# Designing a minibinder against hydrogenase 2 maturation endopeptidase

The target is hydrogenase 2 maturation endopeptidase from the Bacteroidota/Chlorobiota group.

Target sequence: MKNNALLIIGIGNEFRSDDAAGLIAARKIRQLNLNGADVIENNGDGADLIEKWTGREKVILIDAVLSGSEPGTIHKFTAPGSIKPSELFKFSTHLFSVPQAIYLSASLGNLPKELIVYGIEASSFGPGTHISEEVEIAVNNIVNLVKKII

Starting binder: SKEEKMKEFLKELEELAKDPNATLKDAFEVFNYYLIIFIDVINEEEMDYFYQKFTEFLREKFFPQ

Structure prediction before any mutation:
Amino acid sequence: MKNNALLIIGIGNEFRSDDAAGLIAARKIRQLNLNGADVIENNGDGADLIEKWTGREKVILIDAVLSGSEPGTIHKFTAPGSIKPSELFKFSTHLFSVPQAIYLSASLGNLPKELIVYGIEASSFGPGTHISEEVEIAVNNIVNLVKKII
Amino acid sequence: SKEEKMKEFLKELEELAKDPNATLKDAFEVFNYYLIIFIDVINEEEMDYFYQKFTEFLREKFFPQ
């Protein structure tokens, strides 16, 4: 187990408005050229998440969520203890590939030692390539948080 | 029926287990297909069983020991 580089994964869909937030955050972080960080993008593919984070010591996920909070709210989760599968799928599977991957990875014993998820509260996932002002501010705040972690 | 679909799912996992070229992505495609079929049809215990069987398969095929 010898991969000391921080892995940052921006998750989203570039053509679904605020759902691009994680991708935009990843791109901004990549432009910083921070030593000790690897940055990748993910389109919600759980197998790819598990493949990329297996063997990593520390991983940060950045994703957009619609949970009913004010747009631009930043939610922070550290990979929690197990949740039963029956509780995971009261919601659409399309929006929950991250929780699915975390649950399966935890069950397999290959979860990173430290997994942090930043969820940016979205205004809308409607068609479009424009992110809302509140989400853009949240993206910039997360980029600054990541700079402090490295 | 949900019982027939569960048997089909388990058979698909057996076929993936035998296929040396099967990838983790292939496995997730099968799993997600049946998840969609099951999500509004099976109860909590059956959903837990579904996940358990997939986890056992993944451990055996892709994450041994």

Every structure here, and every gain, loss or tie, is computed rather than measured.

## Helix 2 and its neighbours on helix 3

Step 1. How do the binder substitutions F28I, N32M and R59K together affect the starting design?

Prediction: Predicted affinity is much lower, so the start remains the incumbent, the best design so far. There, binder Phe28 rests against target Gly46, Ala47, Ile50 and Leu104, while binder Asn32 and Arg59 hydrogen-bond to the target's Gln100 and Ser107 backbone, respectively. The variant cannot be placed reliably, and no single substitution can be blamed.

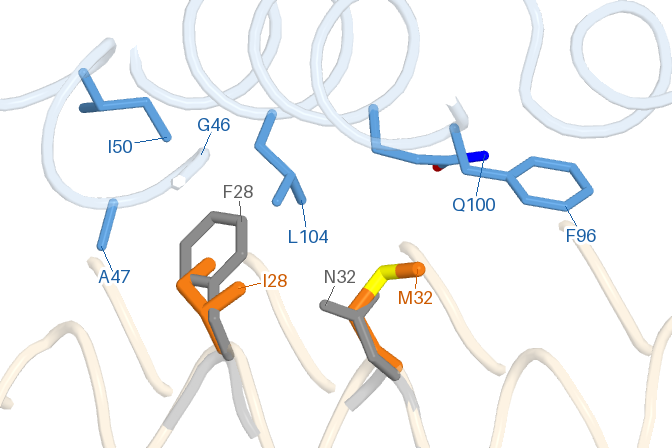
F28I and N32M near target Ala47, Phe96 and Gln100, with old side chains gray, new ones orange and target residues blue. The close-ups each come from a single predicted structure, whose polar contacts are dashed; the description keeps to bonds found in a majority of the models.

Step 2. What does F28I do alone?

Prediction: It comes out behind in the prediction, with no dependable binding pose. Isoleucine is smaller than phenylalanine and, in this sequence, may not span the patch that the ring covers.

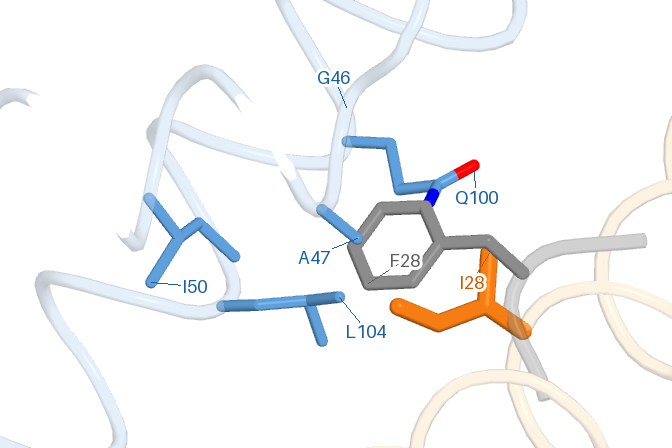
F28I beside target Gly46, Ala47, Ile50 and Leu104.

Step 3. What follows from L24Y, N32S and I39Y?

Prediction: Predicted affinity falls sharply. In the incumbent, binder Leu24 meets target Ala47 and Glu51, and binder Ile39 meets target Phe89. Tyrosines may crowd these sites, and serine may not reach target Gln100, but the variant's placement is too uncertain to tell.

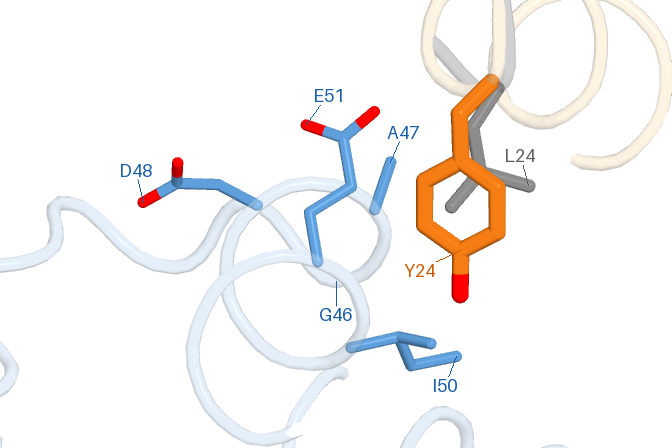
L24Y laid onto the earlier design's pose, near target Ala47, Ile50 and Glu51.

Step 4. How does Y51A, on helix 3, compare?

Prediction: Its predicted affinity is lower. Binder Tyr51 lies against target Pro85, Tyr103 and Leu104. Alanine's methyl group presumably leaves much of that space empty, although no trustworthy pose confirms it.

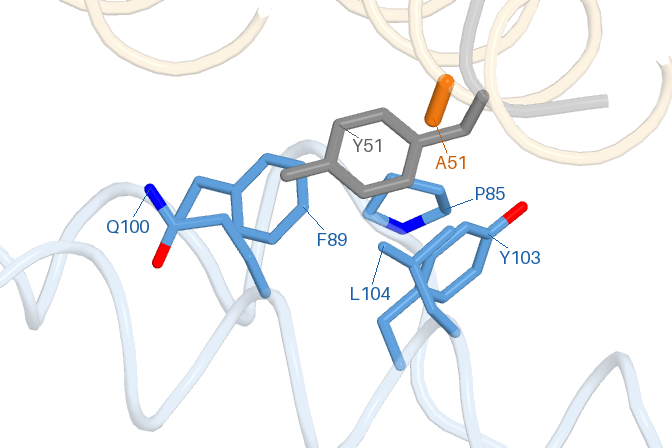
Y51A among target Pro85, Tyr103 and Leu104.

Step 5. What happens with L24Y, F31L and R59H?

Prediction: The trio finishes far behind in the prediction, and its contacts are unresolved. Besides enlarging binder Leu24, it removes the binder's Phe31 ring from target Gln100 and shortens the side chain that bonds to the backbone of target Ser107. Any of these could contribute.

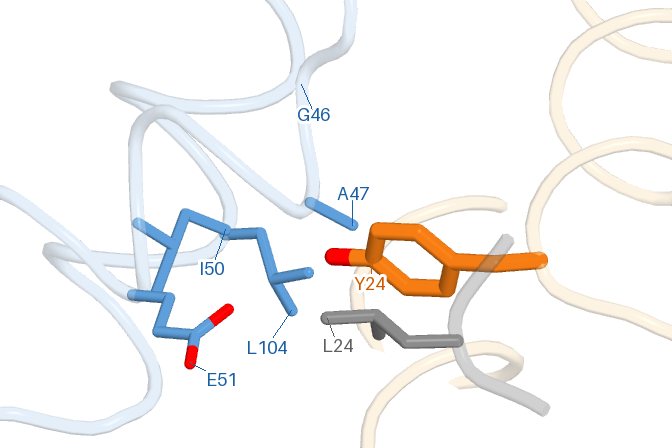
L24Y near target Ala47, Ile50 and Glu51.

## Around target Phe89, Gln100 and Leu104

Step 6. What is the effect of K5E, E29K and I39V?

Prediction: Predicted affinity is about the same, and the incumbent stays. Both charge reversals fall at binder positions without lasting target contact. Binder Val39, one carbon smaller than isoleucine, still touches target Phe89.

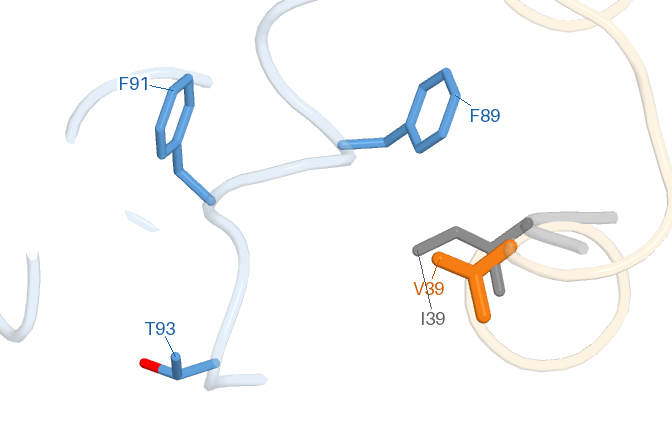
I39V beside target Phe89, Phe91 and Thr93.

Step 7. What does N32M do alone?

Prediction: Predicted affinity is higher, and N32M is carried forward in the new incumbent. Binder residue 32 trades its hydrogen bond to target Gln100 for packing against both Gln100 and Phe96. Flexible, nonpolar methionine plausibly suits that aromatic neighbour better than a short amide does. Nearby, binder Phe28, Phe31 and Leu35 gain contacts with target Ala101, Leu104 and Gln100, respectively, while binder Met47 leaves target Pro85.

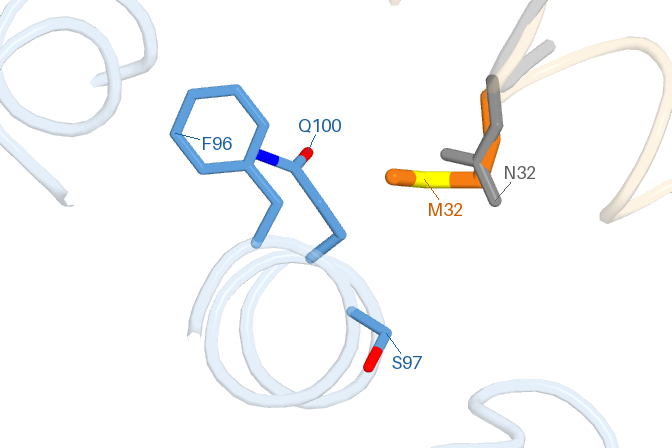
N32M beside target Phe96, Ser97 and Gln100.

Step 8. How do K11E, F54L and T55V fare?

Prediction: They finish about level in the prediction and are not kept. Binder position 11 has no persistent target contact. On helix 3, Leu54 and Val55 preserve their predecessors' contacts with target Leu104 and Ser107, suggesting that neither the ring nor the hydroxyl is essential here.

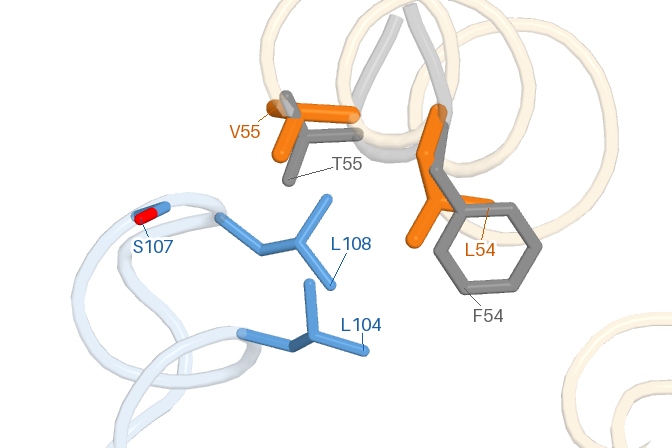
T55V and F54L facing target Leu104, Ser107 and Leu108.

Step 9. What comes of L35Y, I36D and F38L, all on helix 2?

Prediction: The variant has lower predicted affinity. Binder Tyr35 keeps the contact with target Gln100 and adds a hydrogen bond to it. Meanwhile binder Tyr51 loses its own bond to Gln100 and gains contact with target Leu104, so the tyrosines may compete for one partner. Binder positions 36 and 38 make no sustained target contact, but indirect effects remain possible.

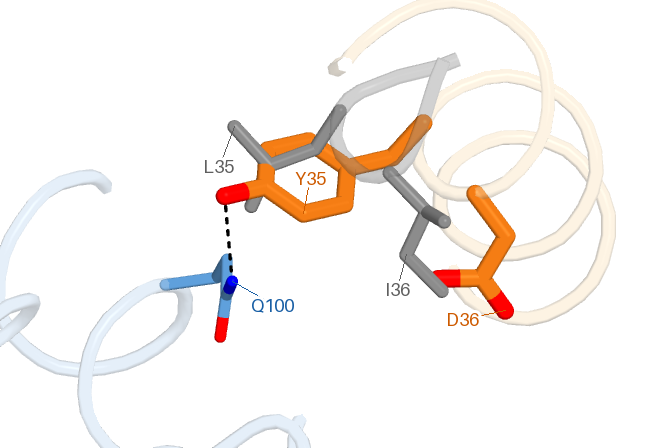
L35Y and I36D with target Gln100.

Step 10. Where do F28E, F31Y and E44D leave the design?

Prediction: It ends up far behind in the prediction, without a credible pose. Binder Phe28 covers a largely nonpolar patch including target Ala47, Ala101 and Leu104, where burying glutamate's charge would probably be costly. The changes to binder Phe31, against target Gln100 and Leu104, and binder Glu44, against target Ser86, may also matter.

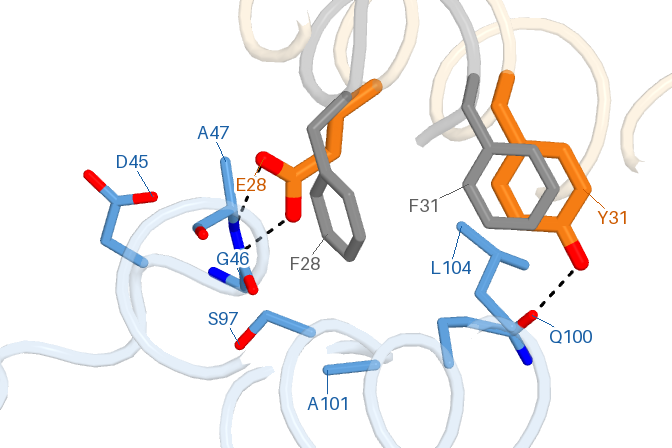
F28E and F31Y near target Ala47, Gln100, Ala101 and Leu104.

Step 11. How does the design respond to L24N, F31S and R59W?

Prediction: Predicted affinity drops steeply. Smaller polar residues replace binder Leu24 and Phe31, probably sacrificing packing around target Ile50 and Leu104. Tryptophan may also fail to reproduce binder Arg59's hydrogen bond. The modelled complex is too uncertain to check either idea.

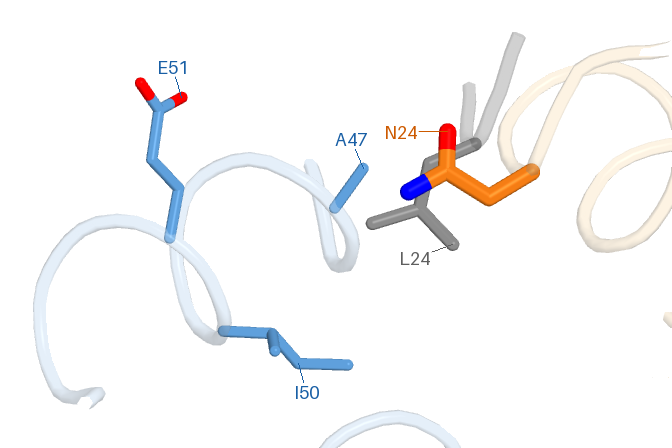
L24N beside target Ala47, Ile50 and Glu51.

Step 12. What about F31Y, F50I and F54L?

Prediction: Predicted affinity is far lower, and the binding geometry is unclear. The incumbent's Phe31 and Phe54 both touch target Leu104, whereas its Phe50 has no regular target partner. F54L is tolerated in step 8, so suspicion leans toward the added hydroxyl at 31 or disturbed internal packing at 50.

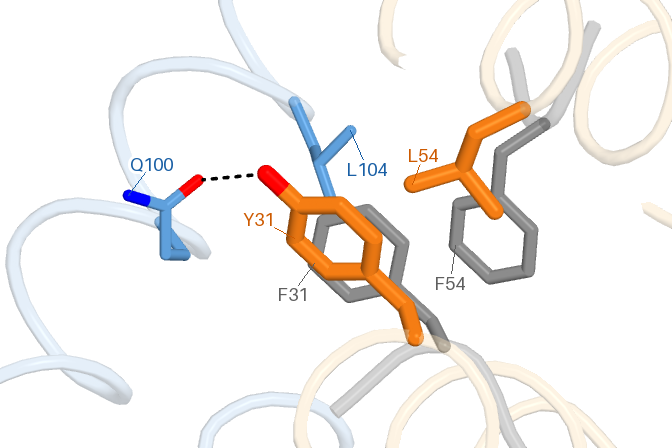
F31Y and F54L with target Gln100 and Leu104.

## Helix 3 at target Leu108, and the region around the binder's loop

Step 13. What does L58I change?

Prediction: This one substitution puts the design far behind in the prediction. Binder Leu58 sits against target Leu108, and the variant has no reliable placement. Isoleucine is the same size but branches nearer the backbone, so shape or helix stability is the likely issue.

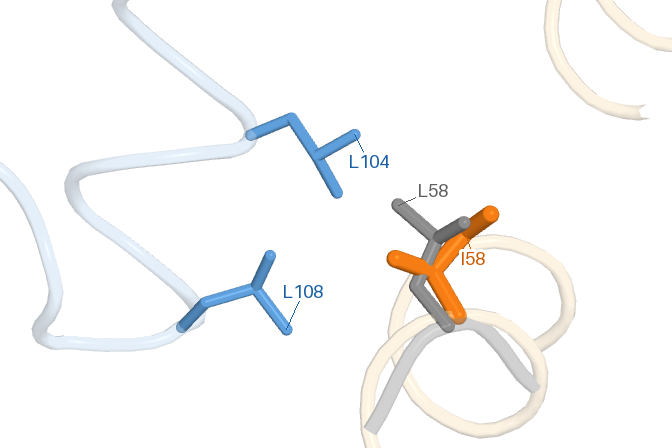
L58I facing target Leu104 and Leu108.

Step 14. What does I36D do alone?

Prediction: Predicted affinity is essentially unchanged, and the incumbent stays. Neither residue at binder position 36 engages the target consistently, and binder Thr55 loses its contact with target Ser107 at no evident cost. The loss in step 9 therefore probably involves L35Y or F38L.

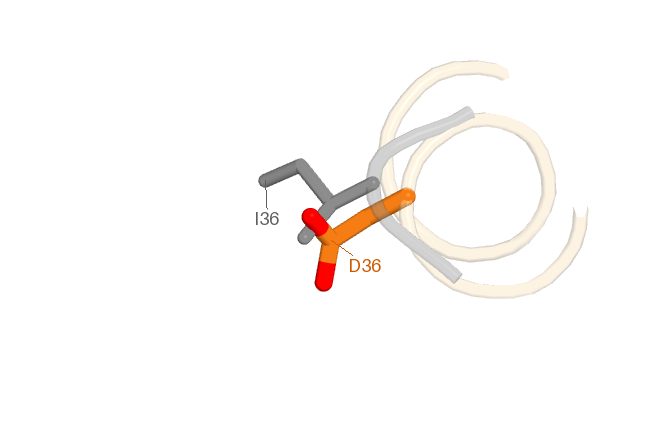
I36D, with no target residue close enough to draw.

Step 15. How does V41I, in the loop between helices 2 and 3, compare?

Prediction: It roughly ties in the prediction and is not adopted. Neither side chain holds a contact with the target, so the extra carbon seems to have little to act on.

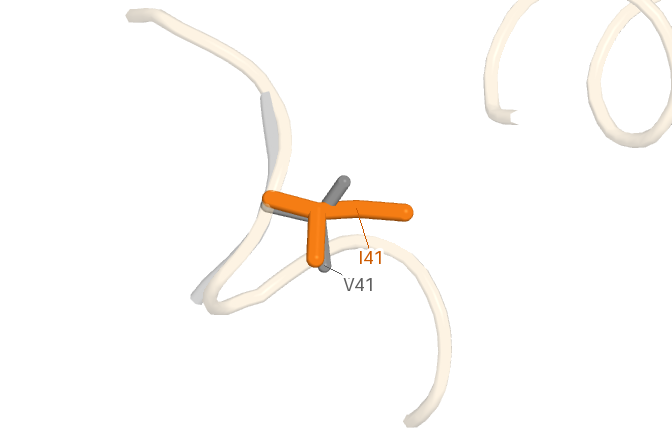
V41I, with the old binder laid onto the new pose and no target residue close enough to draw.

## Around target Asp45, Ala47 and Phe96

Step 16. What is the effect of K25Y?

Prediction: Predicted affinity is lower. Binder Lys25, on helix 2, forms a salt bridge with target Asp45. Tyrosine still touches that aspartate but is uncharged, suggesting that the electrostatic pairing matters more than contact alone.

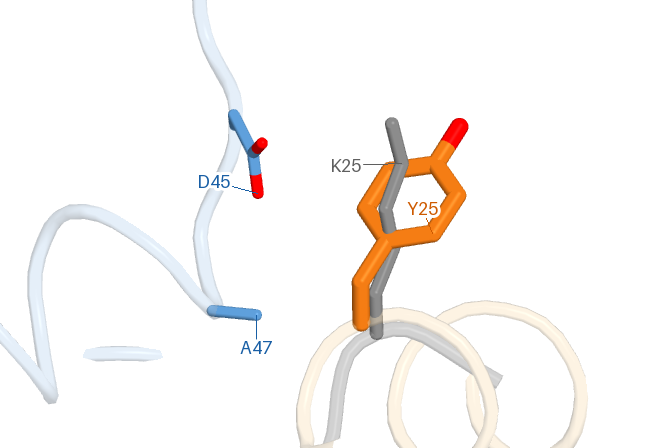
K25Y beside target Asp45 and Ala47.

Step 17. What results from F28T, M32S and Y51L?

Prediction: The variant trails by a wide margin in the prediction. Three binder side chains shrink: Phe28 by target Ala47, Met32 on target Phe96, and Tyr51, which touches target Pro85, Leu88 and Tyr103 and hydrogen-bonds to Gln100. Lost packing is a reasonable inference, though the new contacts cannot be established.

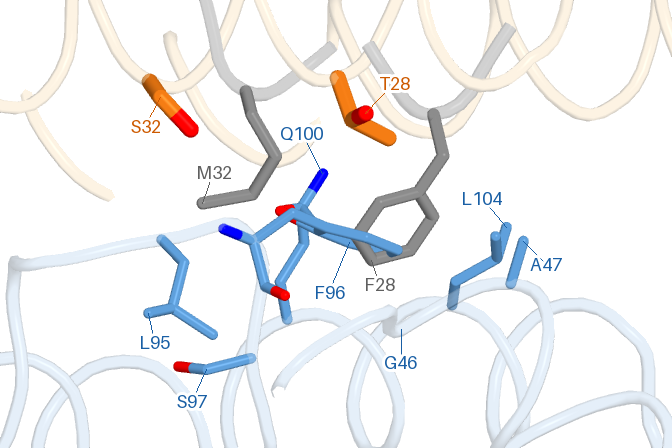
F28T and M32S near target Ala47, Phe96 and Gln100.

Step 18. What results from F28I, I36D and T55V?

Prediction: Predicted affinity is much higher, and all three substitutions enter the incumbent. The binder shifts on the target. Its Ile28 keeps target Ala47 and picks up Phe96, giving up the ring's other contacts. Binder Asp36 now hydrogen-bonds to target Thr93, and binder Val55 maintains contact with target Ser107. The binder's Phe31 moves from target Gln100 and Leu104 to Phe89, its Met32 exchanges target Gln100 for Thr93, and its Lys25 adds target Ala47.

None of the three can take the credit alone. F28I comes out behind while the binder still has Asn32, I36D is neutral by itself, and T55V belongs to a neutral trio. Together, perhaps helped by Met32, they appear to favor a different seating on the target.

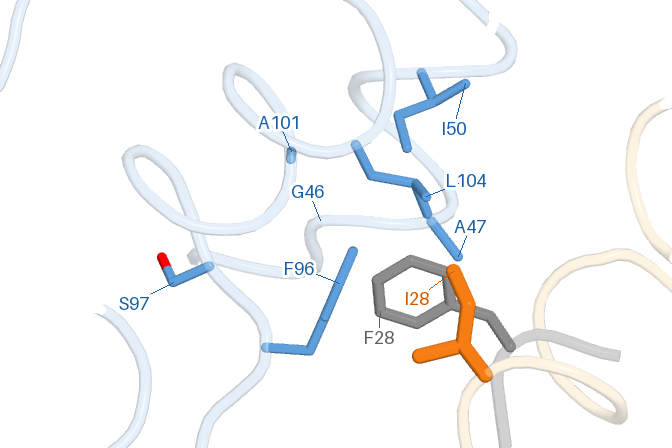
F28I among target Ala47, Ile50, Phe96 and Leu104.

## The whole interface

The best design comes from step 18. It carries F28I, N32M, I36D and T55V, and its predicted affinity is far higher than the start's, with a confidently modelled interface.

Final binder: SKEEKMKEFLKELEELAKDPNATLKDAIEVFMYYLDIFIDVINEEEMDYFYQKFVEFLREKFFPQ

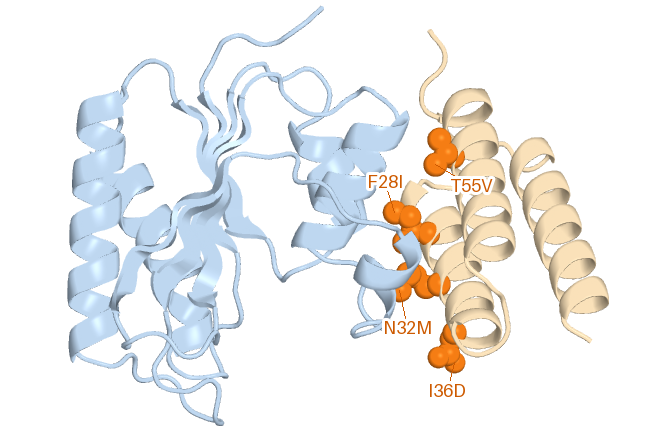
The final complex, with the target pale blue, the binder pale orange and side chains that differ from the start as orange spheres.

The predictions favor a mostly nonpolar face built from binder helices 2 and 3. On helix 2, aliphatic Leu24 and Ile28 cover the area around target Ala47, and binder Phe31, Leu35 and Ile39 gather on target Phe89. Flexible binder Met32, the only substitution to raise predicted affinity alone, meets target Thr93, His94 and Phe96. On helix 3, the large ring of Tyr51 spans target Pro85, Tyr103 and Leu104. Binder Phe54, Leu58 and the loop residue Phe63 cover target Leu104 and Leu108, with small binder Val55 against target Ser107.

The favored polar groups each have a partner. Binder Lys25 supplies a positive charge for target Asp45, and binder Asp36 accepts a hydrogen bond from target Thr93 in the shifted pose. Binder Glu44 bonds to target Ser86, and binder Tyr51 and Arg59 both bond to target Ser107.

The predictions argue against removing the binder's charge at 25, cutting Tyr51 back to alanine or replacing Leu58 with isoleucine. Polar residues at 28 and replacements at 24, 31 and 59 also fare poorly, though only combinations test them. Positions away from the interface are often tolerant, but a substitution's predicted value can change with its neighbours and the pose.